Student: This site on a bacterial PilZ domain-containing protein mixes greasy side chains on its strands with charged ones nearby. How does a 64-residue minibinder cover the first kind without stranding the second?

Target: MTSPKEGKPRIGIVNIERRKYPRFSIDLPIEYHRVQSTVIHTGRALNASEGGLLIYLPEKMEMGQQLSLRLFFHSGSSMNTIEMTGEVMWIDIHLDMNWGDYRTGLKLIDISPEDLERLKDFLLSLTN

Starting binder: DIRALFEAVLDQLSPENREKAEEPWDFFLDWIPDDDDDDDDDDERLEERARRFLDDVLERYRNQ

Tutor: We can follow replacements made on the template, the best design so far. Every complex is modeled, and every binding outcome is a prediction drawn from those models.

Student: Trial 1 is F27S+F53Q. Binder F27 lies against target M89 and K107 and hydrogen-bonds to W90 through the backbone, while binder F53 rests on W90. What happens?

Tutor: It scores far below the template, with no reliable pose. Small or polar side chains probably leave that greasy surface uncovered.

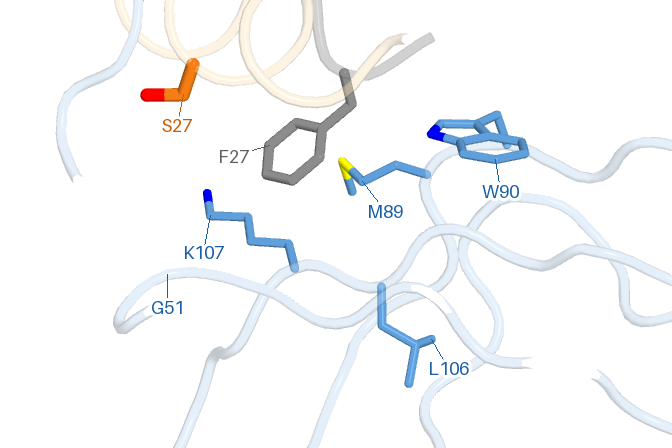
F27S near target M89, W90 and K107, with old side chains gray, new ones orange and target residues blue. In every panel, a dashed line is a polar contact in that particular model; a bond that most other predictions lack is treated as absent in the text.

Student: Trial 2 is E23D+L29D+D36E+R49H. Binder E23 and R49 form salt bridges with target K107 and D92; the others have no lasting contact.

Tutor: Binding is predicted to be much weaker, and no placement is convincing. Shorter side chains may fail to reach those partners.

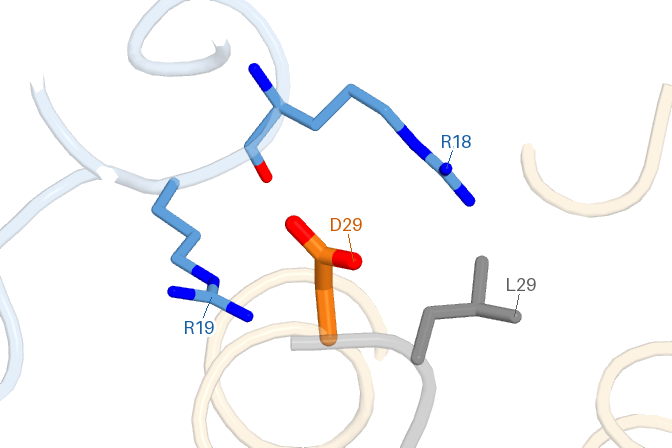
L29D beside target R18 and R19.

Student: What about trial 3, P24I+F27H+D30S+R60H? Binder P24 and R60 touch target M63, F27 covers M89, and D30 pairs with R19 and R23.

Tutor: That scores below the template, its pose uncertain. Lost charge pairing and a smaller, more polar ring could both contribute.

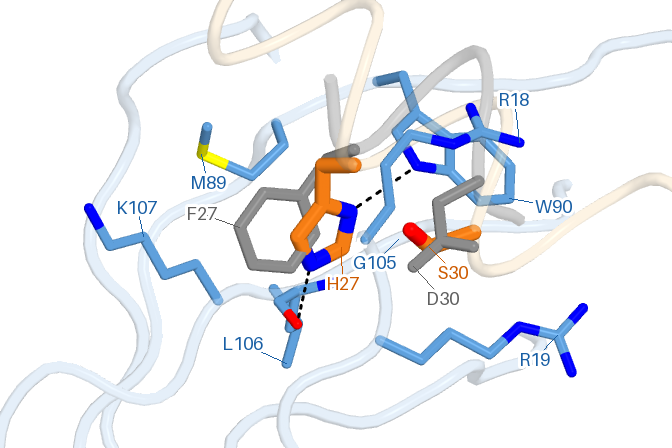
F27H and D30S with target R19, M89, W90 and K107.

Student: Trial 4 is F27A+W31E+D34W+D36E. Beside F27, binder W31 spreads over target R23, N47, G52, L53, L54 and W90. Neither aspartate holds a contact.

Tutor: It is predicted to bind more weakly and finds no dependable pose. Removing both rings plausibly costs too much packing.

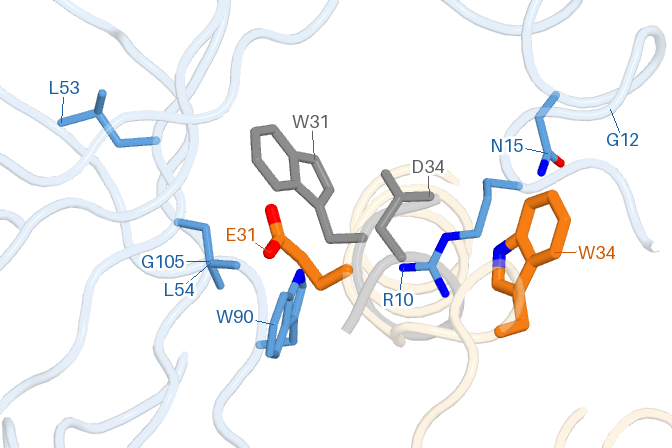
W31E and D34W with target L53, L54 and W90.

Student: Trial 5, F27W+W31D, changes those same rings, which cover target M89 and W90.

Tutor: This one is predicted to bind far more tightly and becomes the template. The pose shifts: binder W27 keeps phenylalanine's contacts and adds target G52 and L106, while binder D31 touches W90 and pairs with R103. Binder I32 leaves W90. The larger ring may anchor the helix while the acid answers a positive charge, but their shares are inseparable.

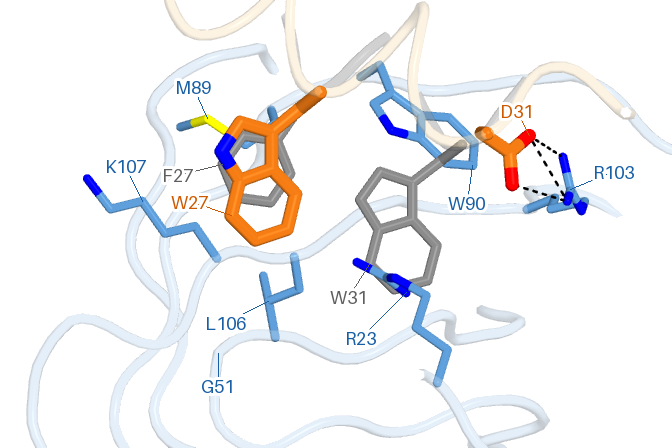
F27W and W31D with target M89, W90, R103, L106 and K107.

Student: Trial 6 is P24F+D26P. Binder P24 sits on target M63; D26 has no regular partner.

Tutor: The variant falls far below the template, without a trustworthy pose. Proline may disrupt the second helix, or phenylalanine may crowd M63.

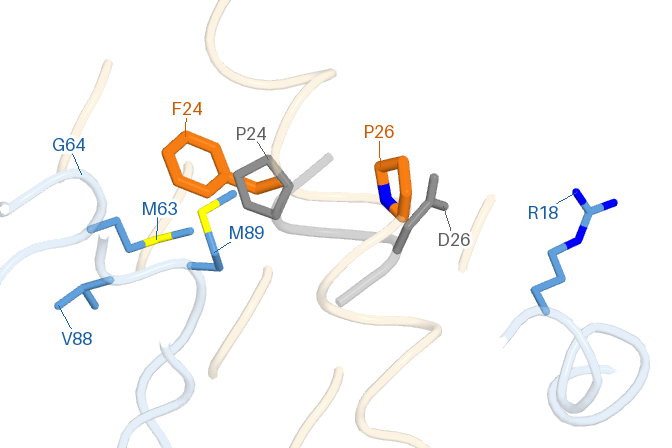
P24F and D26P near target M63, V88 and M89.

Student: And trial 7, L29Q+D30I+D35E+R49W? Binder L29 grazes target I11, D35 is free, D30 pairs with target R19 and R23, and R49 with D92.

Tutor: Much weaker binding is predicted, with the placement unresolved. Greasy side chains cannot make those salt bridges, a likely cost.

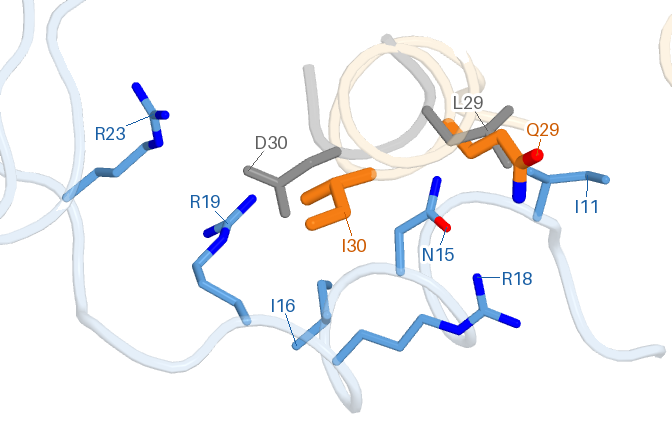
D30I and L29Q near target I11, R19 and R23.

Student: Trial 8 is F53W+D56W. Binder F53 contacts target M63 and W90, and D56 pairs with target K60.

Tutor: It scores far lower, and no clear pose emerges. The tryptophans may be too bulky here, and the acid facing K60 is gone.

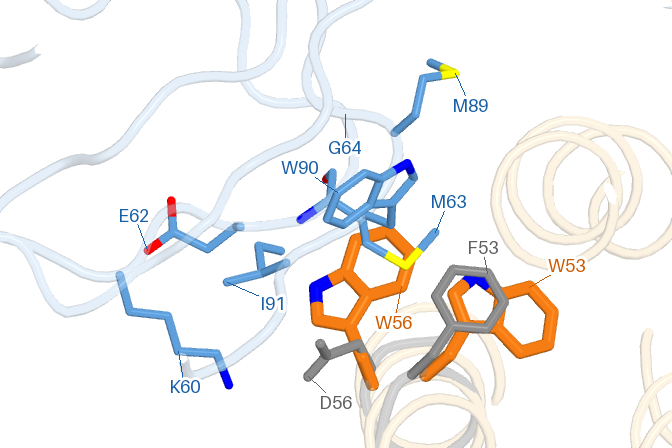
D56W and F53W with target K60, M63 and W90.

Student: Trial 9 is P24N+L29R+D35E+D37E. Binder P24 touches target M63, L29 brushes I11, and the loop aspartates have no steady partners.

Tutor: It scores above the template and takes its place. In a shifted pose, binder N24 keeps M63 and hydrogen-bonds to the target's M89 backbone, and binder R52 gains I93. The other new residues make no lasting contact, so that hydrogen bond is a plausible, though unisolated, cause.

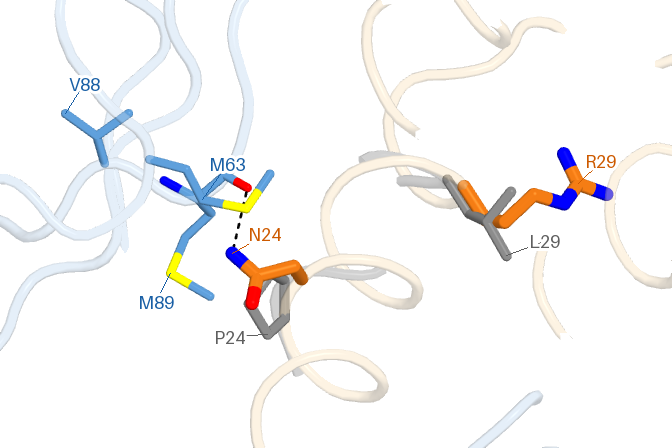
P24N and L29R with target M63, V88 and M89.

Student: Trial 10 is P33L+D56R. Binder P33 has no firm contact; D56 pairs with target K60 and touches M63.

Tutor: Predicted binding is far weaker. The binder adopts a different pose, its L33 skimming target R19 and its R56 lying on W90, near the like-charged R103. Reversing the charge facing K60 may drive this.

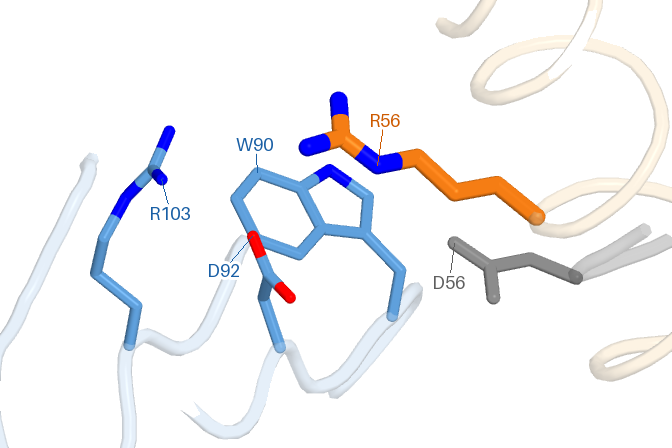
D56R with target W90, D92 and R103.

Student: Trial 11 is P33L+D36A, both at loop positions without stable contacts.

Tutor: It scores level with the template, which stays. Neither new residue engages, though the pose shifts and binder D31 trades target R103 for R23. Leucine seems tolerated, pointing to D56R as the previous trial's problem.

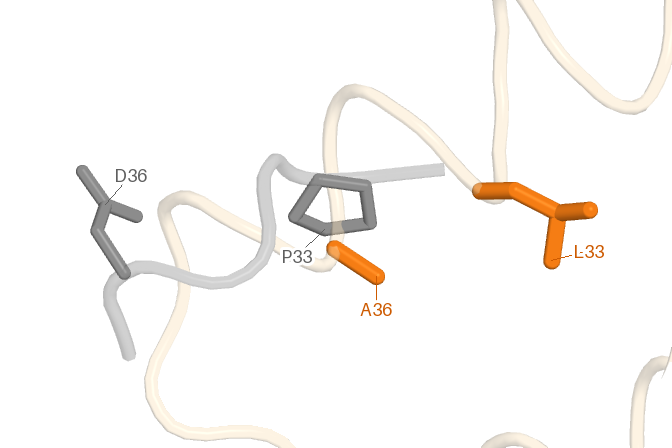
P33L and D36A, with no target residue close enough to draw.

Student: In trial 12, D1G+D43E, neither old residue holds the target either.

Tutor: Predicted binding is essentially unchanged, so the template stands. Both positions remain unengaged. A pose shift pairs binder R45 with target D92 but brings binder R29 near target R18, effects that may cancel.

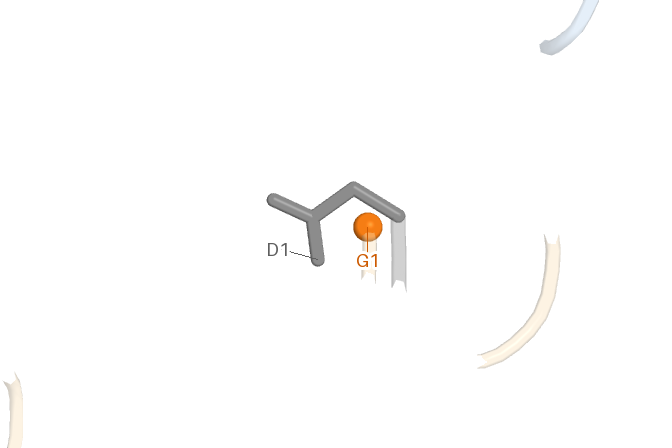
D1G, with no target residue near enough to show.

Student: Trial 13 is R18Y+F28L+R49E+R52F. Binder R18 is free, F28 rests on target W90, R49 pairs with D92, and R52 lies on I93.

Tutor: This scores far below the template and lacks a credible pose. Glutamate could repel D92, and leucine may cover W90 less well.

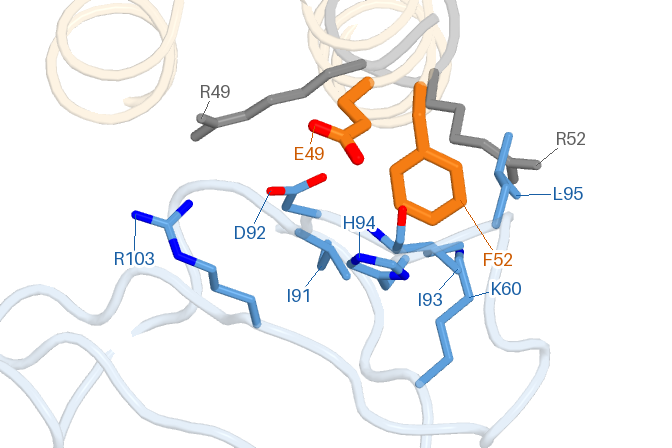
R49E and R52F with target D92, I93 and R103.

Student: What of trial 14, D31L+R52M? Binder D31 touches target W90 and pairs with R103; R52 contacts I93.

Tutor: It is predicted to bind much more weakly, with no settled pose. Both replacements remove charges, and losing the R103 bridge may matter.

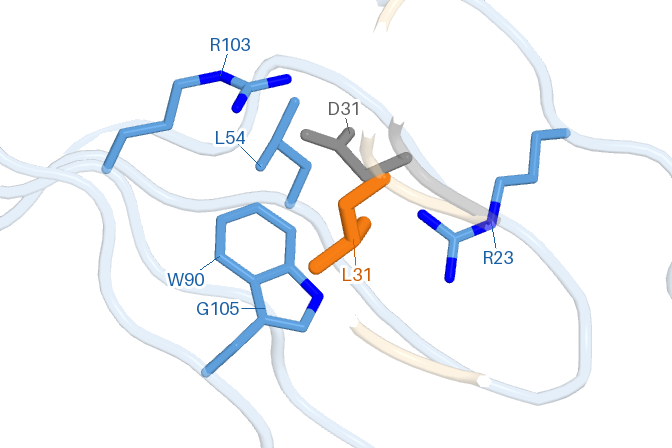
D31L among target R23, L54, W90 and R103.

Student: Trial 15 is D11E+E22R+D26W+F53A. Binder D11 and E22 are unengaged, D26 grazes target V14, and F53 covers M63 and W90.

Tutor: It lands far below the template, its position uncertain. Alanine probably leaves a gap where the ring sat, though the other replacements cloud this.

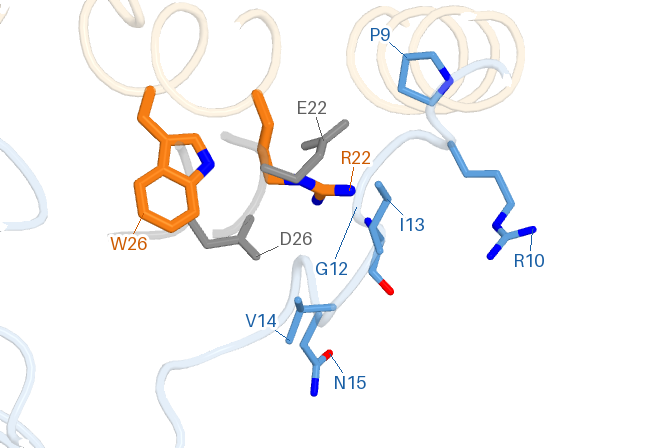
D26W and E22R near target R10, V14 and N15.

Student: Trial 16 is R3F+E7K, in the first helix, where neither residue keeps a target contact.

Tutor: Weaker binding is predicted. Binder F3 reaches target I11, K7 stays free, and binder R52 gains a bridge to D92. These contacts don't explain the drop.

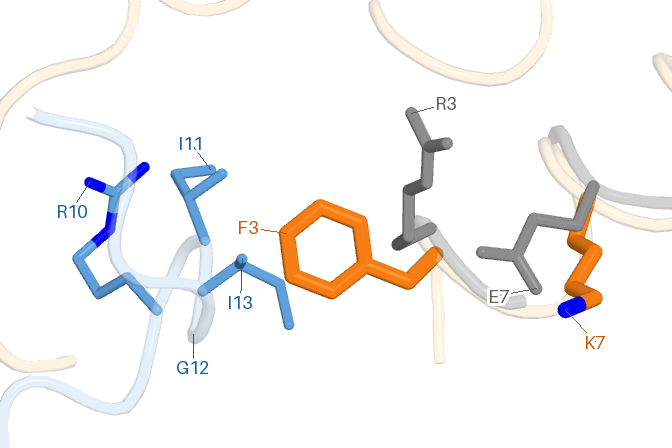
R3F and E7K near target R10 and I11.

Student: Trial 17 is D11Y+D31W+R52W+R60D. Binder D11 is free, D31 pairs with target R103, R52 touches I93, and R60 hydrogen-bonds to the M63 backbone.

Tutor: It scores far below the template, without a reliable pose. The starting binder accommodates W31, but it may fit poorly beside W27; losing R60's hydrogen bond could also hurt.

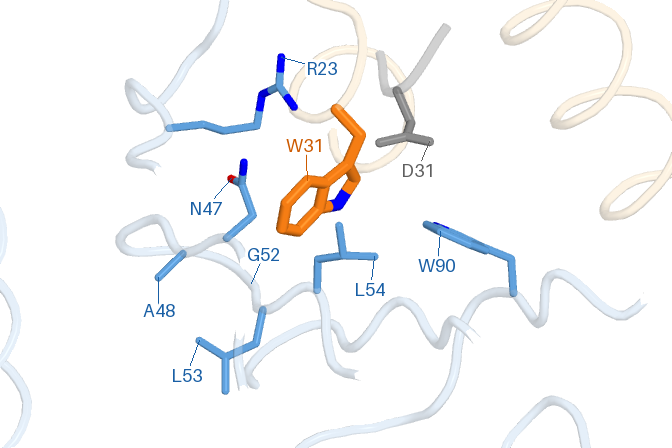
D31W with target R23, N47, L54 and W90.

Student: Which design is best overall?

Tutor: The trial 9 template, carrying P24N+F27W+L29R+W31D+D35E+D37E. It is predicted to bind far more tightly than the start, with a confidently modeled interface.

Final binder: DIRALFEAVLDQLSPENREKAEENWDWFRDDIPDEDEDDDDDDERLEERARRFLDDVLERYRNQ

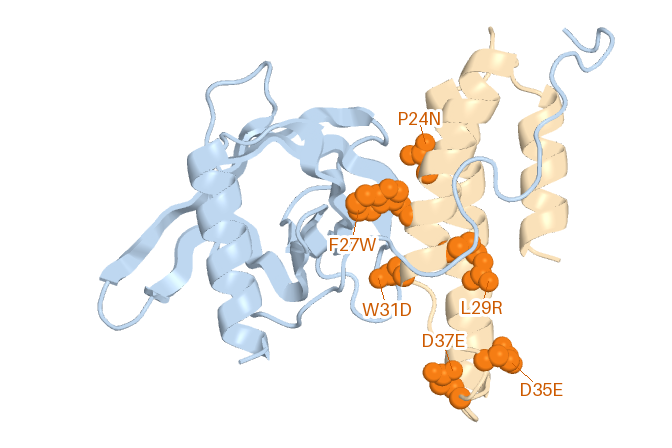
The final complex, with the target pale blue, the binder pale orange and side chains that differ from the start as orange spheres.

Student: So what does this target want?

Tutor: The predictions favor an aromatic center on the binder's second and third helices: W27 against target M89, L106 and K107, F28 on W90, and F53 on M63 and W90. Binder N24 and R60 add hydrogen bonds to the target backbone, and R52 lies along I93.

Around that center they favor matched charges: binder E23 with target K107, D30 with R19 and R23, D31 with R103, D56 with K60, and R49 with D92.

They disfavor shrinking the central rings, added bulk at binder positions 53 and 56, and removing or reversing those charges, while binder positions 1, 33, 36 and 43 look tolerant. Since replacements always come in groups, each single-position preference remains an inference.